Q: The target is a MarR family transcriptional regulator, and the binder is an 83-residue minibinder.

Target: MTKENSPCNFEECGFNYTLALINGKYKMSILYCLFRYEIVRYNELKRFLSSISFKTLTNTLRELENDGLIIRKEYAQIPPKVEYSLSKRGQSLIPILQAMSKWSKKDKKGKKCLN

Starting design: MSEYAAALRAIVEMASSKDEEERYMAKYLMGDLADNIAEAKGISAEEALNLVKEMLKELVAMGDPGNPDEKKAREVARKYLGQ

Computed backbone of the complex, before any changes:
Amino acid sequence: MTKENSPCNFEECGFNYTLALINGKYKMSILYCLFRYEIVRYNELKRFLSSISFKTLTNTLRELENDGLIIRKEYAQIPPKVEYSLSKRGQSLIPILQAMSKWSKKDKKGKKCLN
Amino acid sequence: MSEYAAALRAIVEMASSKDEEERYMAKYLMGDLADNIAEAKGISAEEALNLVKEMLKELVAMGDPGNPDEKKAREVARKYLGQ
């Protein structure tokens, strides 16, 4: 029971908790896009993330919504409209994503000073 | 024009998907396309949506909805939108 005899459980650490929420090819990109543009329609997300398929976009948005990271707002109008935005929980992750962007700028300068 | 054809293909493909959520989302692609056409052609959103529905009906009748032909989608877009 002492901490000397209880090794840290890596799988239960906070890093893995956060990783499970945002891990995947497009989740962080979608969250960052919603941070940049605030309210985004479904097809606009496809255009911003041009390499994503509609199937993958639909599934990824479903997962993000199920995890409470984004808000989906449907409008009963002609023509039909759906918009996505960050939830409060999703917004709280943005400083992490901004740190990734900041790190890349430093790393690119060190390796791409020729560009 | 390539953008309109790509949107028509995507809508047909999504509407024929085995995934219920993907089929459900197809209507929002239709809506976005209708808004774009309405703005580009100076017509109402309702008129643009009716055009989208007619184009989709013709494209589905021309081939396999699960794998819509890009050439046929371009032909339909040209027919209804003049390019």

How does the starting design sit?

A: Mostly on its second helix, where Tyr24 and Tyr28 hydrogen-bond to target Glu74, and Asp32 and Asp35 form salt bridges with target Arg41. The first helix rests against target Tyr42 and Phe54, and the third meets the target loop at Ile78 and Pro79. All structures and outcomes here are computed, not measured.

Q: Does Lys27Glu in the binder give stronger binding than the start?

A: No, predicted binding is far weaker. Lys27, on the second helix, lies against target Pro80, whereas the glutamate candidate cannot be placed reliably. The charge reversal may be responsible, but that contact alone does not explain it.

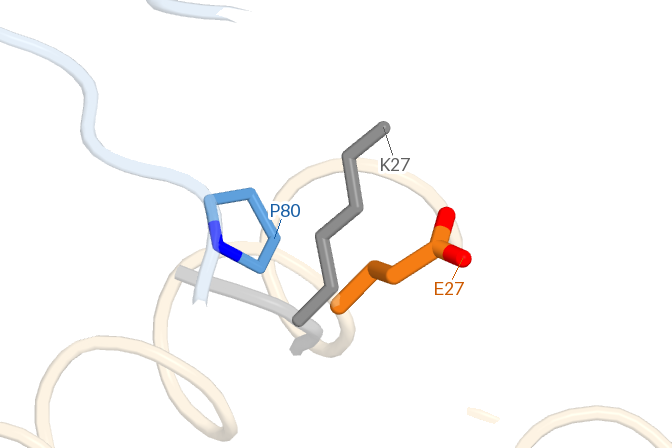
Lys27Glu beside target Pro80, with the old side chain gray, the new one orange and the target's residues blue. Here and below, any dashes link polar atoms that lie close in one sampled model; the description keeps to bonds found in a majority of the models.

Q: Is complex formation favoured or disfavoured by Asp32Ala?

A: Strongly disfavoured, in the prediction. Asp32 pairs with target Arg41 and fits against target Asn43. Alanine removes the carboxylate, and no dependable binding arrangement emerges, which suggests that this group is an anchor.

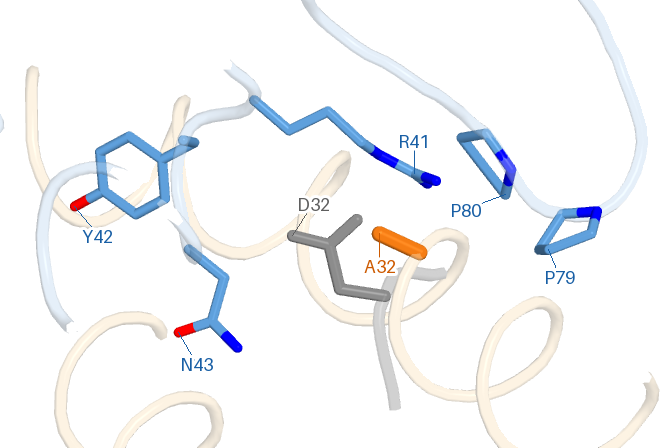
Asp32Ala laid onto the earlier pose, near target Arg41, Tyr42 and Asn43.

Q: Comment on whether Asp32Asn favours or disfavours binding.

A: It heavily disfavours predicted binding. Asparagine keeps aspartate's approximate shape but cannot form the salt bridge to target Arg41, and the binder's placement is again uncertain. The negative charge itself seems to matter.

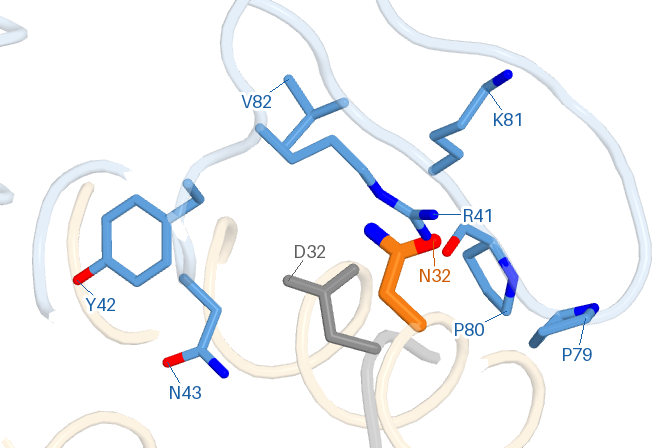
Asp32Asn laid onto the earlier pose, near target Arg41, Asn43 and Pro79.

Q: Does Tyr24His sacrifice binding strength?

A: No, predicted strength improves, and this candidate becomes the running best. Tyrosine both presses on target Glu74 and hydrogen-bonds to it; histidine keeps just the bond. The smaller ring may meet that carboxylate more comfortably, though the contacts do not settle why.

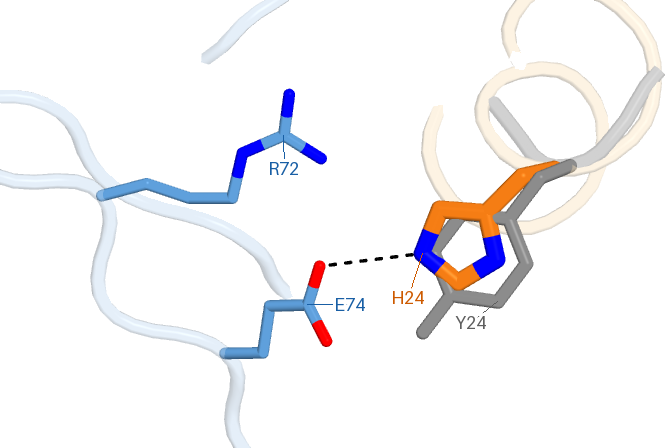
Tyr24His with target Arg72 and Glu74.

Q: With His24 carried forward, does Ala45Leu give stronger binding than the running best?

A: No, modelled binding weakens. Either side chain reaches from the third helix to target Pro79, but with leucine, binder Ala34 and Asp35 lose touch with that proline. The extra bulk probably holds the loop away from the second helix.

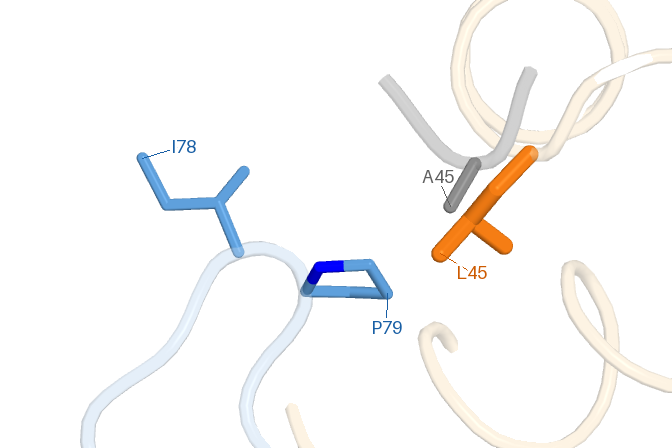
Ala45Leu beside target Ile78 and Pro79.

Q: Is complex formation favoured or disfavoured by Asp32Ala now that His24 is present?

A: It is again predicted to be strongly disfavoured. Here Asp32 hydrogen-bonds to the backbone of target Asn43 as well as pairing with target Arg41. Alanine can do neither, and the candidate has no convincing placement.

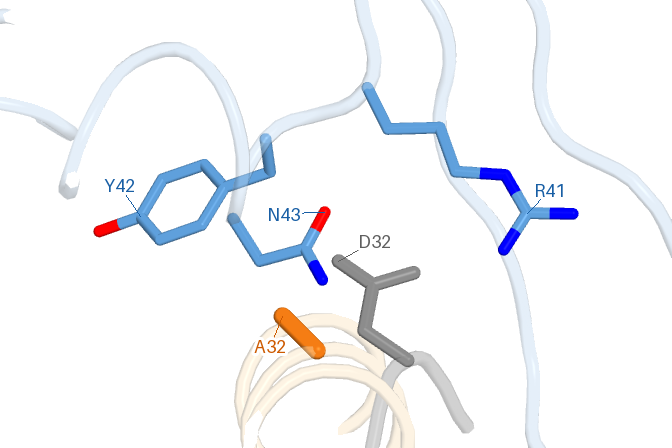
Asp32Ala with target Arg41, Tyr42 and Asn43.

Q: Comment on whether Tyr28Leu favours or disfavours binding.

A: It greatly disfavours computed binding. Tyr28 bonds to target Glu74 and spreads across target Pro80, Lys81 and Val82. Leucine touches only Glu74 and Val82, without the hydrogen bond, and binder Met14 leaves target Tyr42. Poorer coverage of this patch is a plausible cause.

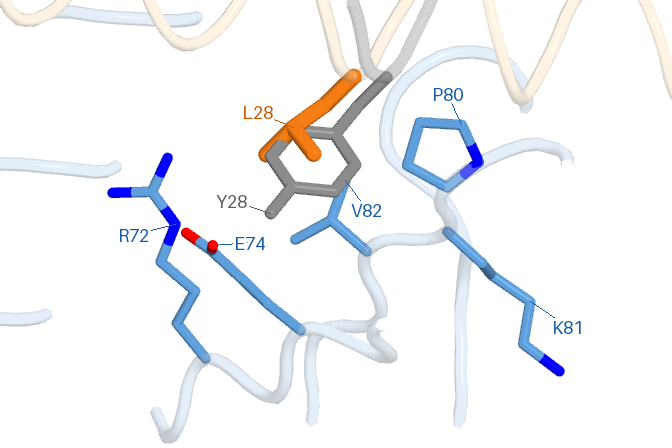
Tyr28Leu among target Glu74, Pro80, Lys81 and Val82.

Q: Does Glu21Tyr sacrifice binding strength?

A: No, expected strength improves, making this the running best. Glu21, early in the second helix, forms a salt bridge with target Arg72 and lies on target Thr58 and Arg62. Tyrosine gives up the bridge but keeps the packing, perhaps improving it with its broad ring.

Other changes may contribute. Binder Glu22 gains a salt bridge to target Lys55, binder Ala7 reaches target Phe54, and binder Met14 trades target Tyr42 and Phe54 for Thr58. Binder Met25 also leaves Tyr42.

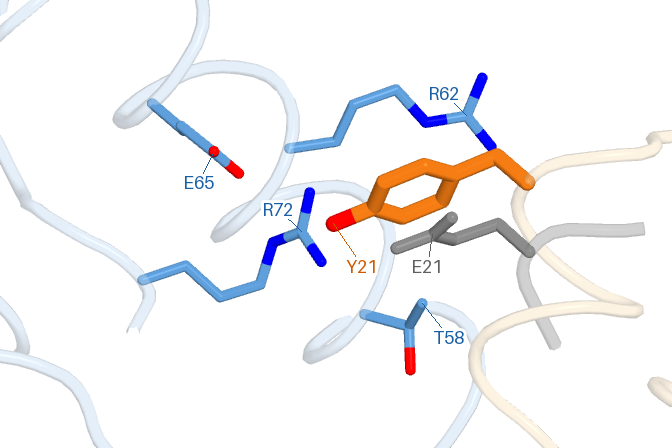
Glu21Tyr with target Thr58, Arg62, Glu65 and Arg72.

Q: Does Tyr21Ala bring about stronger binding than that new running best?

A: No, predicted binding weakens sharply, so Tyr21 stays. Alanine hardly reaches target Thr58 and Arg62, and the new contacts of binder Ala7, Met14 and Glu22 disappear, although some earlier packing returns. The position appears to need a side chain large enough to cover that surface.

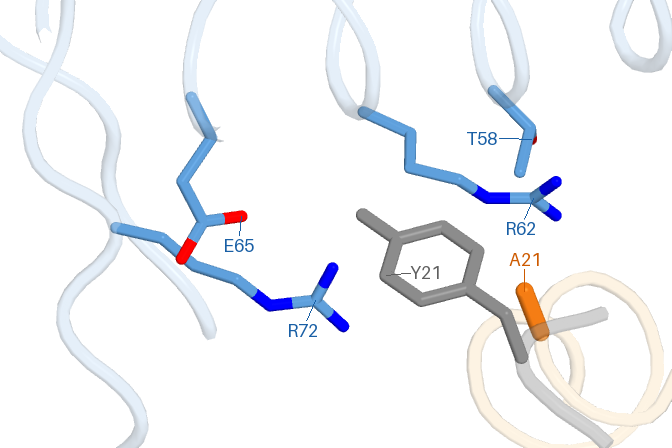
Tyr21Ala near target Thr58 and Arg62.

Q: Is complex formation favoured or disfavoured by Gly31Ile?

A: Disfavoured by a wide predicted margin. Gly31, on the second helix, just grazes target Pro79 and Pro80, and with isoleucine no reliable complex emerges. Glycine's lack of a side chain may be what leaves room for these rigid prolines.

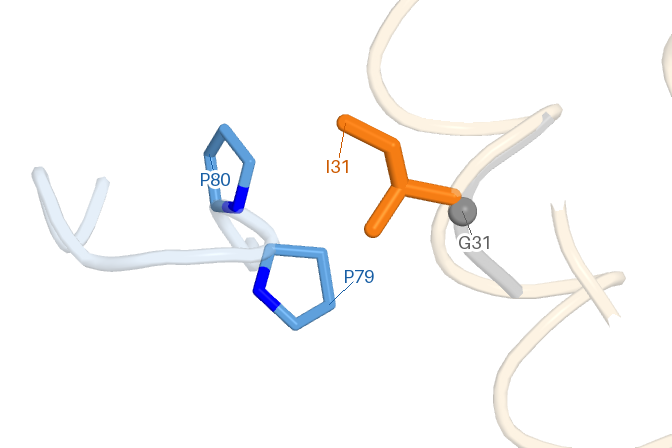
Gly31Ile beside target Pro79 and Pro80.

Q: Comment on whether Gly31Met favours or disfavours binding.

A: It too strongly disfavours modelled binding. Methionine is flexible and unbranched, yet putting it beside the same prolines also leaves the placement unresolved. That points to bulk, more than branching, as the problem.

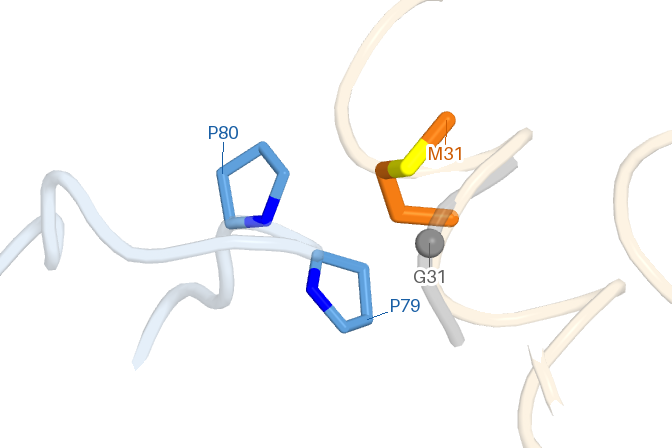
Gly31Met beside target Pro79 and Pro80.

Q: Does Asp35Ser sacrifice binding strength?

A: No, predicted strength is roughly preserved, and the running best keeps Asp35. Serine loses the salt bridge to target Arg41 and only brushes target Pro79, while binder Glu13 gains a bridge to target Lys55. Either that compensates, or Asp35 contributes much less than Asp32 despite sharing its partner.

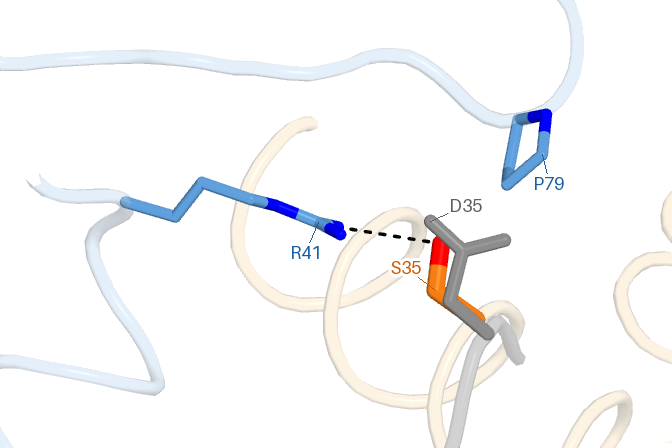
Asp35Ser with target Arg41 and Pro79.

Q: Does Met25Gln bring about stronger binding than the running best?

A: Yes, stronger binding is predicted, and the substitution is carried forward. Met25, in the second helix, rests on target Thr58. Glutamine keeps that contact, adds target Tyr42, and hydrogen-bonds to target Arg72 and Tyr84. An amide of similar reach seems to suit this partly polar site better.

Elsewhere, binder Glu3 pairs with target Arg47, and binder Lys27 and Leu29 meet target Pro80 and Asn43, respectively. Binder Ala7 and Met14 lose packing, and binder Glu22 loses a hydrogen bond to target Asn59.

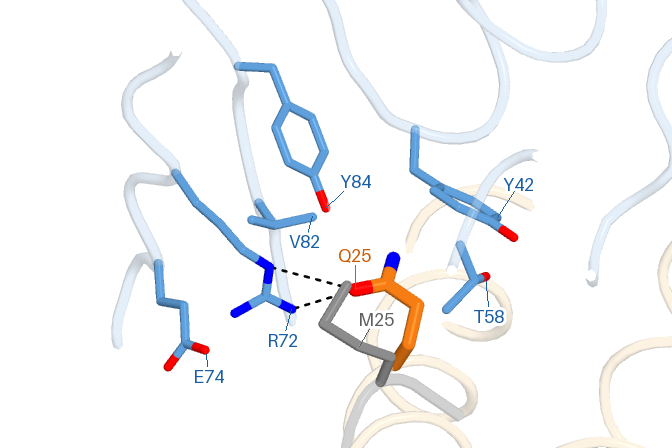
Met25Gln among target Tyr42, Thr58, Arg72 and Tyr84.

Q: Is complex formation favoured or disfavoured by Tyr28Phe?

A: Neither; predicted formation is about the same, and Tyr28 stays. Phenylalanine still covers target Glu74, Pro80, Lys81 and Val82, but the hydrogen bond to Glu74 goes, as does the one from binder Gln25 to target Tyr84. Packing appears to count for more than the hydroxyl.

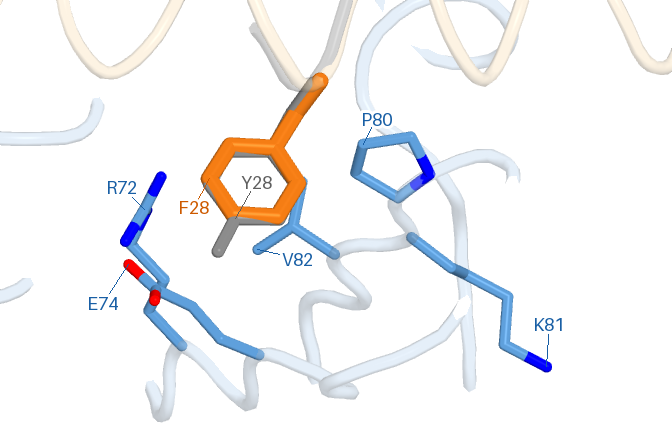
Tyr28Phe among target Glu74, Pro80, Lys81 and Val82.

Q: Comment on whether Gln25Gly favours or disfavours binding.

A: It severely disfavours expected binding. Glycine loses the hydrogen bonds to target Arg72 and Tyr84 and scarcely meets target Tyr42 and Thr58. Binder His24 also lets go of target Glu74, and new contacts from binder Met14 and Glu22 apparently cannot compensate. Glycine may loosen the helix as well.

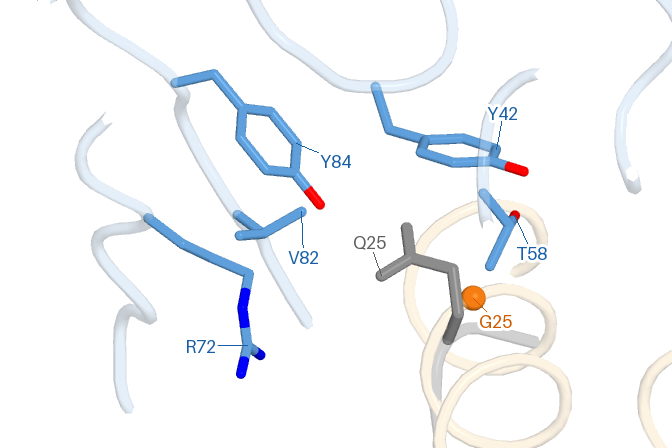
Gln25Gly with target Tyr42, Thr58, Arg72 and Tyr84.

Q: Does Ala45Ile sacrifice binding strength?

A: Yes, computed strength falls. Isoleucine meets target Pro79 as alanine does, but binder Asp32 loses packing against target Arg41, binder Leu29 leaves target Asn43, and binder Gln25 loses its bond to target Tyr84. As with leucine, added bulk seems to disturb the second helix's fit.

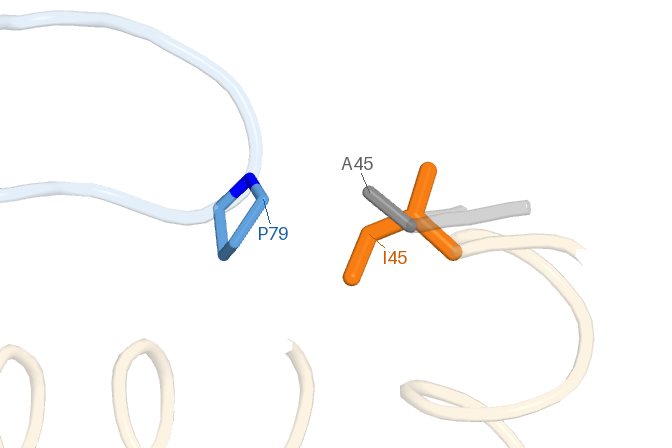
Ala45Ile beside target Pro79.

Q: Does Glu3Gln bring about stronger binding?

A: No; predicted binding roughly matches the running best, which keeps Glu3. That first-helix glutamate forms a salt bridge with target Arg47, whereas glutamine makes no lasting contact. The bond from binder Gln25 to target Tyr84 also goes, so neither interaction looks essential.

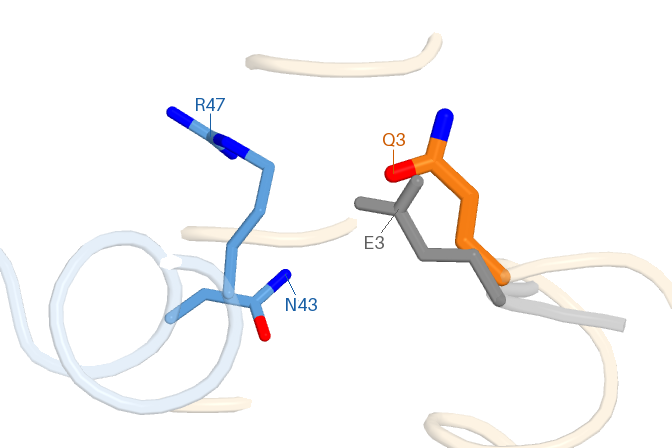
Glu3Gln near target Asn43 and Arg47.

Q: Is complex formation favoured or disfavoured by Tyr28Ile?

A: Neither; modelled formation changes little, and Tyr28 is retained. Isoleucine gives up target Glu74 and Lys81, keeps Pro80 and Val82, and adds Tyr42. In the binder, Met14 and His24 gain packing while Gln25 and Ala34 lose some.

A ring therefore seems optional. Keeping Pro80 may distinguish isoleucine from leucine, but the leucine candidate lacks Tyr21 and Gln25, so the comparison is imperfect.

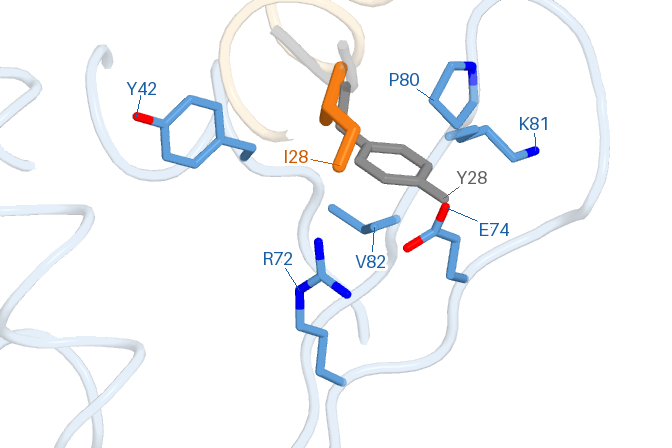
Tyr28Ile among target Tyr42, Glu74, Pro80 and Val82.

Q: Comment on whether Glu3Lys favours or disfavours binding.

A: It is predicted to do neither appreciably, so the running best stands. Lysine loses the salt bridge to target Arg47 and finds no stable partner. Tolerance of even a reversed charge suggests that this position is peripheral.

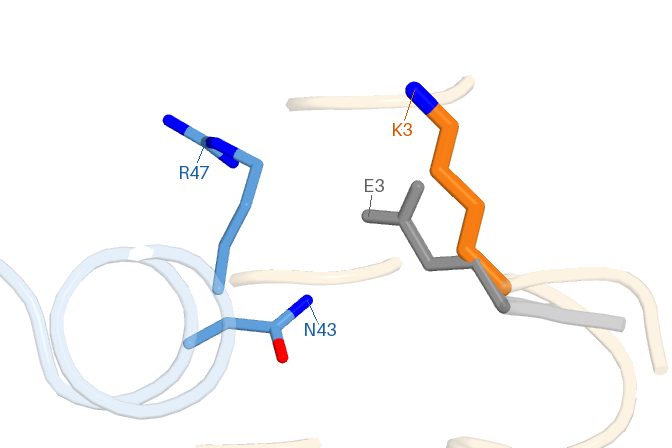
Glu3Lys near target Asn43 and Arg47.

Q: Which design is best overall?

A: The one carrying Glu21Tyr, Tyr24His and Met25Gln. Its predicted binding is far better than the start's, and its interface is modelled with confidence.

Its sequence: MSEYAAALRAIVEMASSKDEYERHQAKYLMGDLADNIAEAKGISAEEALNLVKEMLKELVAMGDPGNPDEKKAREVARKYLGQ

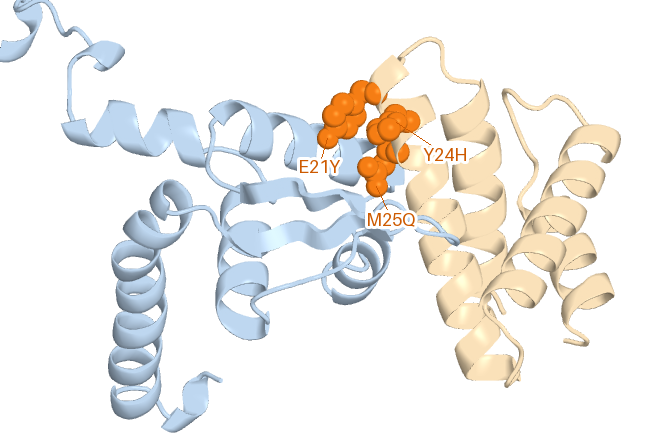
The whole final complex, with the target pale blue, the binder pale orange, and binder Tyr21, His24 and Gln25 as orange spheres.

Q: What does this target want from a binder?

A: The predictions favour an interface carried by the binder's second helix. They favour a negative charge at position 32, facing target Arg41 and the nearby backbone, and a large side chain such as tyrosine at 21, over target Thr58 and Arg62. Histidine does better than tyrosine at 24, beside target Glu74, and glutamine at 25 combines packing with hydrogen bonds to target Arg72 and Tyr84. Position 28 seems to need hydrophobic coverage of target Pro80 and Val82, which tyrosine, phenylalanine and isoleucine all supply.

Near target Pro79, the predictions favour small binder residues, so avoid enlarging Gly31 or Ala45. They also argue against neutralising Asp32, cutting back Tyr21 or Gln25, and placing glutamate at 27 or, in the background tried, leucine at 28. The salt bridges from binder Glu3 and Asp35 can each be given up at little predicted cost.